User: The site on this bacterial putative addiction module antidote protein mixes many acidic side chains with a few aromatic and aliphatic ones. How can an antibody cover the nonpolar parts without stranding those charges away from water?

Target: MTLKTKPYEFAQHVETEEDIREYLTAFLEEDGAQGFIDALGHLAKKKGMTEVARSAGVSRQNLYRTLTANGNPSFVTVNKVVKALGCELVIA

Starting Fv: VH: EVQLQQSGAELVRPGASVKLSCTASGFTFSRASIHWVKQRPEQGLEWIGRILASAGLIRYAPKFQDKATITADTSSNTAYLQLSSLTSEDTAVYYCTRKIYRRGFAFVYWGQGTTLTVSS VL: DIQMTQTTSSLSASLGDRVTISCRASQDIRNSLNWYQQKPDGTVKLLIYYTNNLQSGVPSRFSGSGSGTDYSLTISNLEQEDIATYFCQQYSISSSTFGGGTKLEIK

The two are predicted to dock like this:
């Protein structure tokens, strides 16, 4: 018997704004800023990288390069992508 | 070793309030979300809500919005579930549990449960 | 809201049997389903996450399958310690819905 290790594809189950917030929050709490960036990449790919880039006013190539677990997007880019996904960053 | 240790059984009268506790060890409590789940006798499980301990950010299931108050104390690594205006419908076992996104957002770690009995 | 139904509330089987516990969702949940075991003493643990992934430490005689609205937990070679109630759960990022449970007894 062989057990398969499935890749993480949980972003496909994100449907609502509440799901987006909980998804981003879970990655942030478990993996910090790098987790948050990776999660943004997952959600941007799900929505459509071309659409997110247009809505955020940044290049599509920049998003592909920087929205990964090892990426380093500018805060301005992060904020624009968060808004393109329908959320807002706030200081609690 | 991850552990969620819950407070002991409670017997309370209708109309009262009760505060249940869940003390964590074996992980960084301040970075974690702690969830609460209700199980009435001979029935299934219901999600109540969760707290992100460090930020104090709380979400409730709509059904529990006016019944439950979830808090946390990071200095003691303890999450709390307070239930108000108790009725017989609140008689149940209450679990605290931790959701892990790497396991499909499943509840991986569970406390032992606290039995609450609301009796006149 | 998604409803999760376990139509069999109680099931009796013999040691060594293969048993299958069913769970149906009110709509397509695209494999977002977990299985939990609750022992008679109240202890709960995760068995299977995301339809068919076996949680660490769970015996390989447990397996999960399904798609769309219909999902199953299979226990092969039933053992005494498998006496428990089994719950399915529709996985949701922001919330959770549990099935009503299936109590497994050894006859």
């Amino acid at each position: 018997m062989t057990l398969k290790t499935k890749p993480y594809e949980f972003a496909q189950h994100v449907e609502t704004e509440e799901d987006i917030r909980e998804y981003l929050t879970a990655f942030l709490e478990e993996d910090g800023a790098q987790g948050f960036i990776d999660a943004l990449g997952h959600l941007a790919k799900k929505k459509g990288m071309t659409e997110v880039a247009r809505s955020a006013g940044v290049s599509r190539q920049n998003l592909y390069r920087t929205l990964t677990a090892n990426g380093n997007p500018s805060f301005v880019t992060v904020n624009k992508v968060v808004k393109a996904l329908g959320c807002e960053l706030v200081i609690a | 070793e991850v552990q969620l240790q819950q407070s002991g059984a409670e017997l309370v009268r209708p109309g009262a309030s009760v505060k249940l506790s869940c003390t964590a060890s074996g992980f960084t409590f301040s970075r974690a979300s702690i969830h609460w789940v209700k199980q009435r006798p001979e029935q299934g499980l219901e999600w109540i809500g969760r707290i992100l301990a460090s930020a104090g950010l709380i979400r409730y299931a709509p059904k529990f919005q006016d019944k439950a108050t979830i808090t946390a104390d990071t200095s003691s690594n303890t999450a709390y579930l307070q239930l108000s205006s108790l009725t017989s419908e609140d008689t149940a076992v209450y679990y605290c549990t931790r959701k892990i996104y790497r396991r499909g957002f499943a509840f991986v770690y569970w406390g032992q449960g606290t039995t609450l009995t609301v009796s006149s | 809201d998604i409803q999760m139904t376990q139509t069999t509330s109680s099931l009796s089987a013999s040691l060594g049997d293969r048993v299958t516990i069913s769970c149906r969702a009110s709509q397509d949940i695209r494999n977002s389903l977990n299985w939990y075991q609750q022992k008679p003493d109240g202890t709960v643990k995760l068995l299977i996450y995301y339809t068919n992934n076996l949680q660490s430490g769970v015996p390989s005689r447990f397996s999960g399958s399904g798609s769309g609205t219909d999902y199953s937990l299979t226990i092969s070679n039933l053992e005494q310690e498998d006496i428990a109630t089994y719950f399915c759960q529709q996985y949701s990022i922001s919330s959770s819905t549990f099935g009503g449970g299936t109590k497994l007894e050894i006859k």

Model: Buried carboxylates generally need salt bridges or hydrogen bonds, while nonpolar groups need a close fit. Every structure and outcome here is computed, not measured. H: and L: mark the antibody's heavy and light chains, each numbered sequentially, and unprefixed residues are the target's. The baseline is the best design so far.

User: How does predicted affinity change with glycine in place of H:Leu52 and serine in place of H:Arg59?

Model: Predicted affinity holds about steady, so the baseline stays. In CDR-H2, leucine's packing on Thr25 and arginine's salt bridges to Glu18 and Glu22 disappear. H:Arg102 also loses its Glu30 bridge, while H:Tyr101 gains Pro7. The lost contacts seem dispensable, perhaps because H:Arg50 still pairs with Glu22.

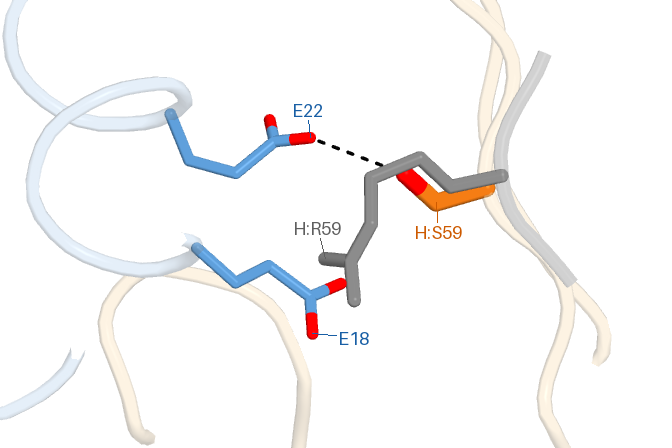
Serine in place of H:Arg59 near Glu18 and Glu22, with the old side chain gray, the new orange and the target blue. Each close-up shows one of several predicted models, with close polar atoms joined by dashes; a bond that most other predictions lack is treated as absent in the text.

User: Is the mutant with tyrosine in place of H:Phe105 and leucine in place of L:Ser32 a poorer binder?

Model: Yes, it is predicted to be far poorer. The CDR-H3 phenylalanine rests against Phe10, Tyr23 and Ala26, and the CDR-L1 serine grazes His13. The mutant has no reliable placement. A buried hydroxyl or crowding near His13 could be responsible.

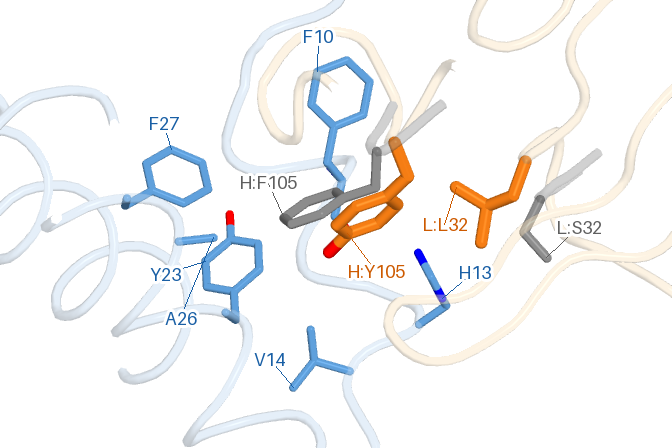
Tyrosine in place of H:Phe105 and leucine in place of L:Ser32, with Phe10, His13 and Tyr23.

User: Should I expect valine in place of H:Arg102 and leucine in place of L:Ile93 to boost binding?

Model: No, expect a steep decline, with no dependable modelled complex. Valine cannot reproduce arginine's salt bridges to Glu30 and Asp31. In CDR-L3, isoleucine nestles among Val14, Asp19, Glu22 and Tyr23, where leucine's different branching may fit badly.

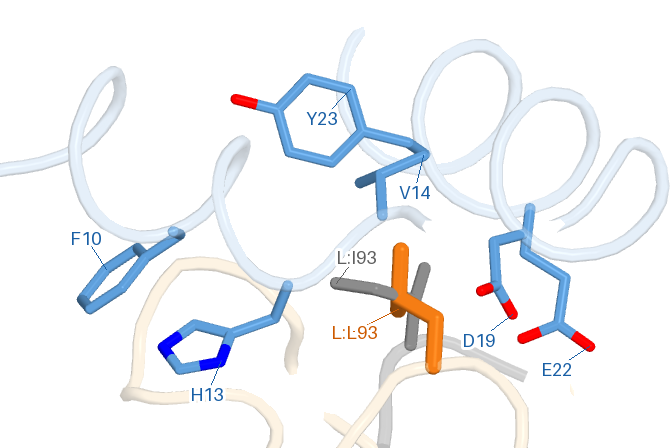
Leucine in place of L:Ile93, with Val14, Asp19, Glu22 and Tyr23.

User: Any binding benefit from tyrosine in place of H:Phe105 with arginine in place of L:Ser32?

Model: None, it's a large predicted liability, and the docking is again uncertain. The repeated tyrosine, facing a largely nonpolar patch, is suspect. However, both mutants also enlarge L:Ser32, so neither mutation is isolated.

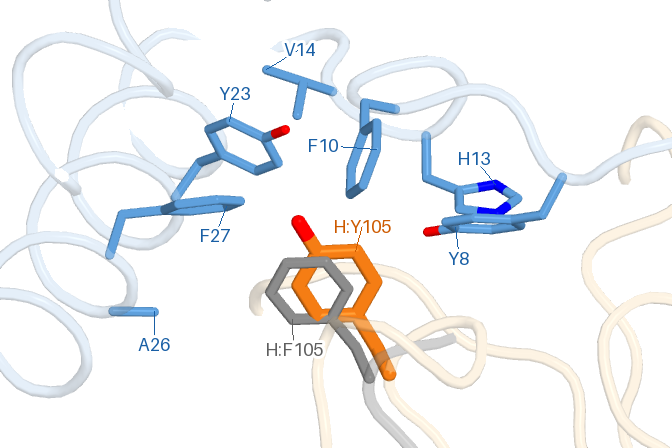
Tyrosine in place of H:Phe105, with Phe10, Tyr23 and Ala26.

User: Can serine in place of H:Arg50 and leucine in place of L:Ser94 out-bind the baseline?

Model: No, the prediction falls far short. H:Arg50's bridge to Glu22 vanishes, and leucine merely brushes Asp19, which L:Ser94 hydrogen-bonds through backbone and side chain. H:Arg31 gains a bridge to Glu29, but H:Arg102 loses Glu30. Stripping polar partners from this acidic stretch probably explains the drop.

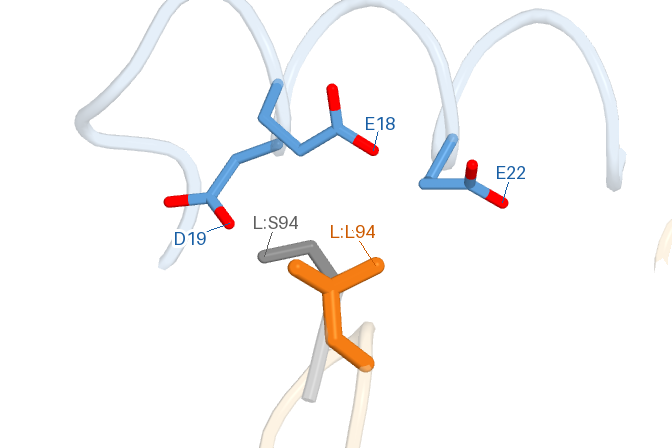
Leucine in place of L:Ser94, with Glu18, Asp19 and Glu22.

User: Describe the effect of methionine in place of H:Phe105 and lysine in place of L:Ile93.

Model: Predicted affinity falls sharply, and no trustworthy arrangement emerges. Methionine removes the ring lying against Phe10 and Tyr23. Lysine might suit the nearby acids, but brings charge to Val14 and Tyr23, so both mutations may spoil nonpolar packing.

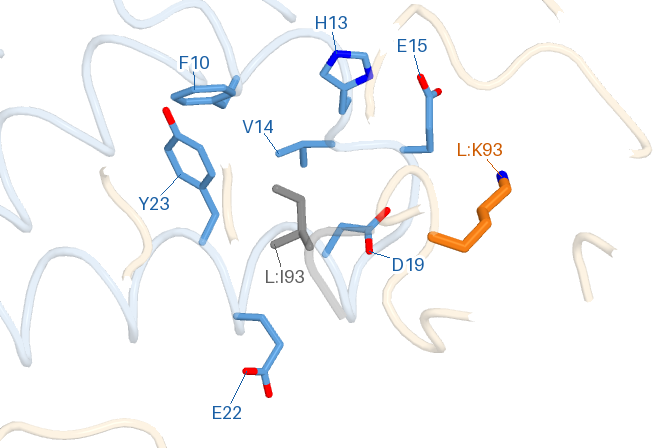
Lysine in place of L:Ile93, overlaid on the baseline pose, with Val14, Asp19, Glu22 and Tyr23.

User: Does isoleucine in place of H:Arg31, with alanine in place of H:Ile100, make a poorer binder?

Model: Yes, poorer in the prediction. In CDR-H1, arginine's faint contact with Glu29 goes, while position H:100 skims Glu30 either way. H:Arg59 loses both salt bridges, though H:Arg50 gains Glu18 and H:Ser33 bonds to Glu22. These exchanges don't clearly explain the decline.

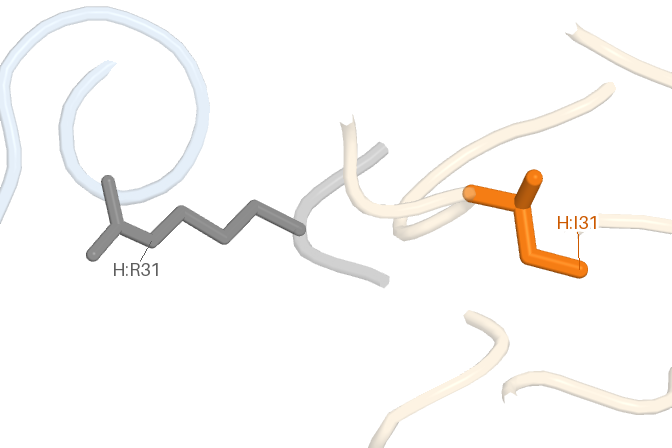
Isoleucine in place of H:Arg31, with the old binder overlaid on the new pose and no target residue close enough to draw.

User: Should methionine in place of both H:Tyr101 and L:Ile93 boost binding?

Model: No, a decline is expected. H:Met101 keeps tyrosine's packing on Ala26, Phe27 and Glu30 and the backbone bond to Glu30, but loses Asp31, including a hydrogen bond. L:Met93 keeps isoleucine's neighbours and adds His13. The missing phenol is a plausible cause, though methionine's flexibility could cost at either position.

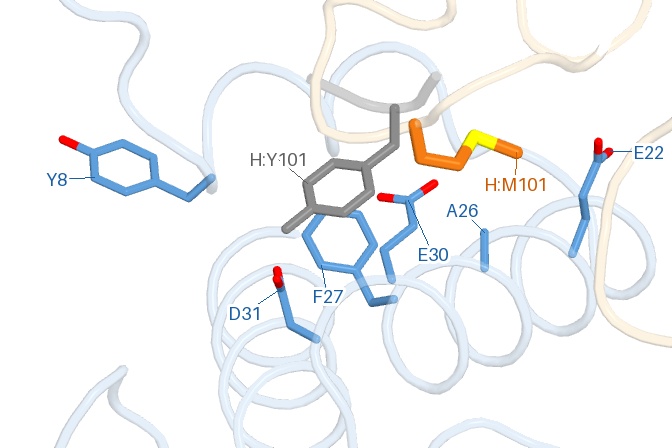
Methionine in place of H:Tyr101, with Ala26, Phe27, Glu30 and Asp31.

User: Any benefit from arginine in place of L:Tyr91 and tyrosine in place of L:Ser94?

Model: None, the predicted penalty is severe, and the model cannot settle on a complex. Arginine replaces a ring lying against His13, and tyrosine brings bulk to serine's close bonding with Asp19. Added positive charge evidently does not guarantee a fit.

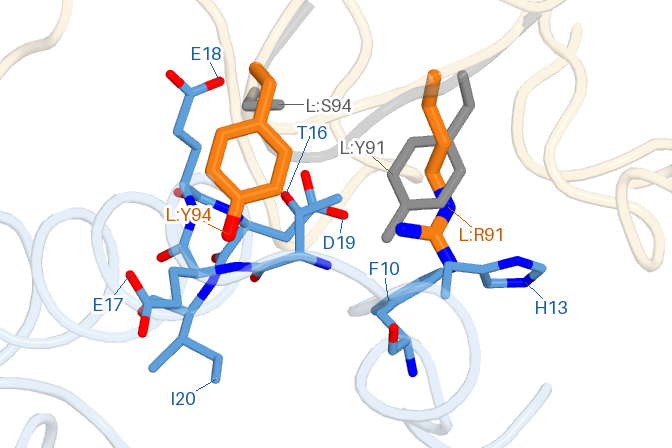
Arginine in place of L:Tyr91 and tyrosine in place of L:Ser94, overlaid on the baseline pose, with His13 and Asp19.

User: Can isoleucine in place of H:Arg103 and threonine in place of L:Ser95 out-bind the baseline?

Model: Yes, the prediction says so, and this mutant becomes the baseline. Neither CDR3 position holds a lasting target contact before or after, but the binder shifts. H:Ala55 gains a backbone bond to Arg21 and packs against Thr25, while H:Arg50 bridges to Glu18 and H:Arg59 loses its Glu22 bridge. The β-branched replacements may act by reshaping their loops.

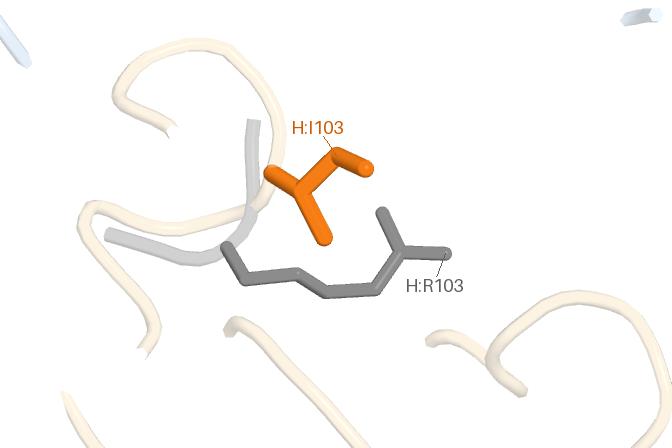
Isoleucine in place of H:Arg103, with no target residue close enough to draw.

User: What happens to predicted affinity with arginine in place of H:Tyr101 and lysine in place of L:Ser94?

Model: It falls a long way, leaving the binding mode unresolved. In this baseline, tyrosine hydrogen-bonds to Glu22 and covers Ala26, Phe27 and Glu30, while serine only grazes Asp19. Long cations may be poor substitutes for a fitted ring and a small residue, even beside acids.

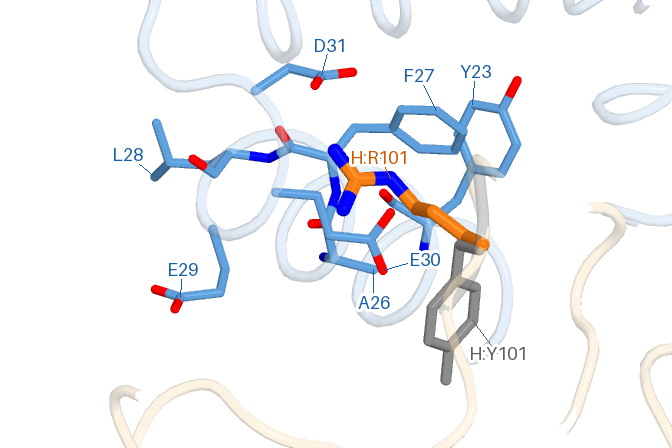
Arginine in place of H:Tyr101, overlaid on the baseline pose, with Ala26, Phe27 and Glu30.

User: Is the mutant with valine in place of H:Phe29 and serine in place of L:Tyr91 a poorer binder?

Model: No, it is a better predicted binder and becomes the baseline. Position H:29 makes no persistent target contact either way, and serine gives up tyrosine's now marginal contact with Phe10 and His13. L:Arg30 gains packing on Gln12, and L:Tyr50 a hydrogen bond to it. Trimming a ring may let the light chain settle, though the credit cannot be divided.

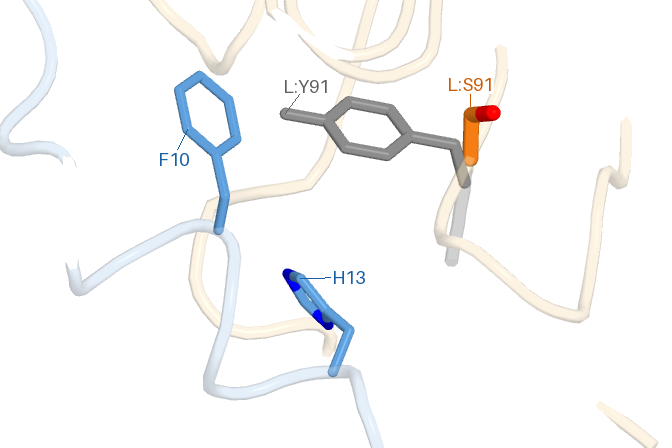
Serine in place of L:Tyr91, with Phe10 and His13.

User: Should I expect a boost from proline in place of H:Leu57 and isoleucine in place of H:Arg98?

Model: No, expect a decline in modelled binding. Leucine lies along Glu18 and Glu22, whereas proline hardly reaches Glu18, and arginine's slight contact with Glu29 ends. H:Arg50 loses its Glu18 bridge, and H:Leu52 and H:Ala55 lose their packing on Thr25, suggesting that proline distorts CDR-H2.

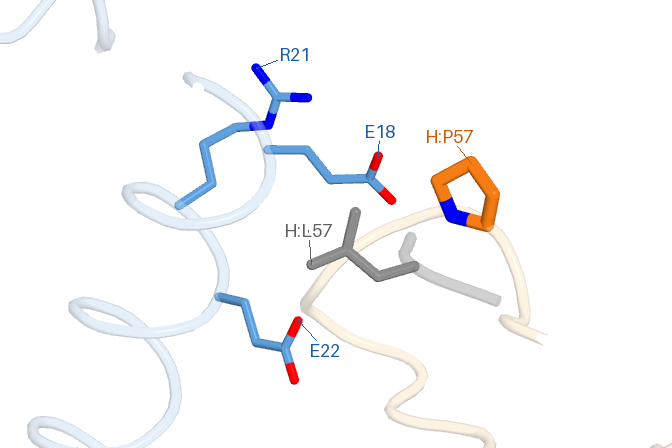
Proline in place of H:Leu57, with Glu18, Arg21 and Glu22.

User: Any benefit from glutamate in place of L:Ser32 and aspartate in place of L:Ser92?

Model: No predicted benefit or harm, so the baseline stays. Glutamate turns a glancing contact with His13 into a hydrogen bond, and aspartate packs against His13 as serine does. Losing the H:Arg31 bridge to Glu29 and the L:Tyr50 bond to Gln12 may offset that gain. Position L:32 can evidently accept something larger than serine here.

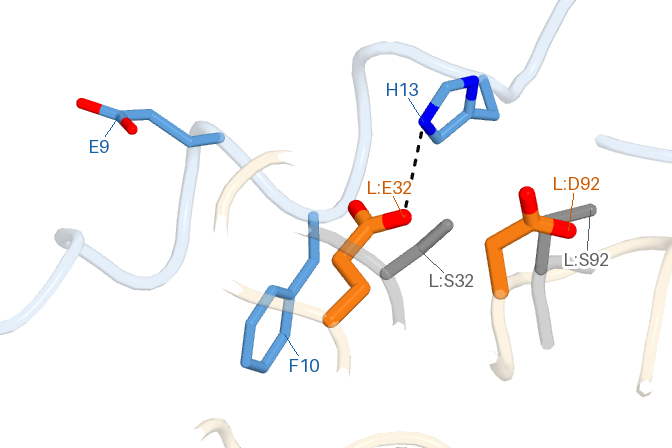
Glutamate in place of L:Ser32 and aspartate in place of L:Ser92, with Glu9, Phe10 and His13.

User: Can serine in place of H:Ala55 and isoleucine in place of H:Arg102 out-bind the baseline?

Model: No, it falls short in the prediction. Serine loses alanine's backbone bond to Arg21 and most of its Thr25 contact. Isoleucine preserves arginine's contacts with Phe27 and Glu30 but cannot bridge to Asp31, and H:Phe105 slips off Phe10. Either mutation could contribute.

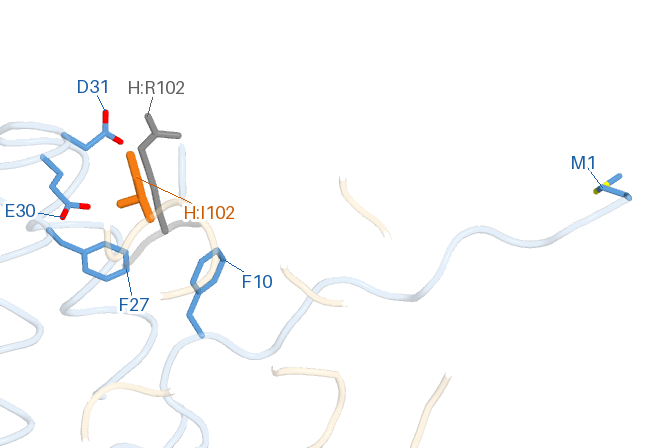
Isoleucine in place of H:Arg102, with Phe27, Glu30 and Asp31.

User: Which design is best overall, and what does this target want?

Model: The best carries H:Val29, H:Ile103, L:Ser91 and L:Thr95. It has a confidently modelled interface and far better predicted binding than the start.

Final Fv: VH: EVQLQQSGAELVRPGASVKLSCTASGFTVSRASIHWVKQRPEQGLEWIGRILASAGLIRYAPKFQDKATITADTSSNTAYLQLSSLTSEDTAVYYCTRKIYRIGFAFVYWGQGTTLTVSS VL: DIQMTQTTSSLSASLGDRVTISCRASQDIRNSLNWYQQKPDGTVKLLIYYTNNLQSGVPSRFSGSGSGTDYSLTISNLEQEDIATYFCQQSSISTSTFGGGTKLEIK

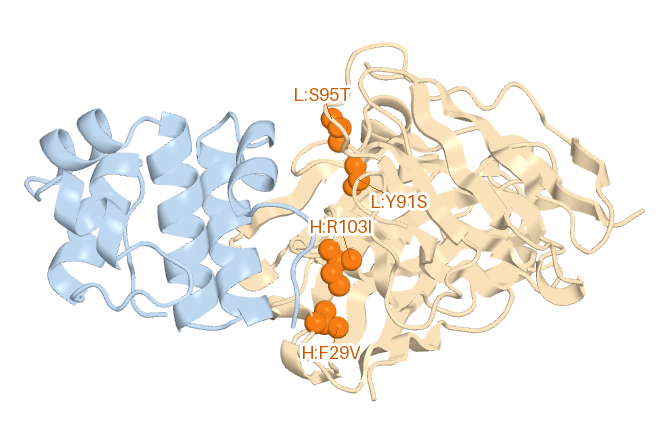
The whole final complex, target pale blue and binder pale orange, with side chains that differ from the start as orange spheres.

The predictions favor fitted packing: H:Phe105 against Phe10, His13 and Tyr23, L:Ile93 against Val14 and Tyr23, and H:Tyr101 across Ala26 and Phe27, hydrogen-bonded to Glu22. Around these, they favor arginines facing acids, especially H:Arg50 at Glu18 and Glu22 and H:Arg102 at Asp31, while H:Arg59 seems more expendable. H:Ala55 and H:Leu57 supply nonpolar contact along that helix, and L:Arg30 and L:Tyr50 bond to Gln12.

They disfavor replacing those central packing residues, enlarging L:Ser94, putting proline at H:57, or trading fit for positive charge. Because every mutation comes paired, these preferences are inferences. Both gains come from positions with little or no target contact, so residues that support the loops also deserve attention.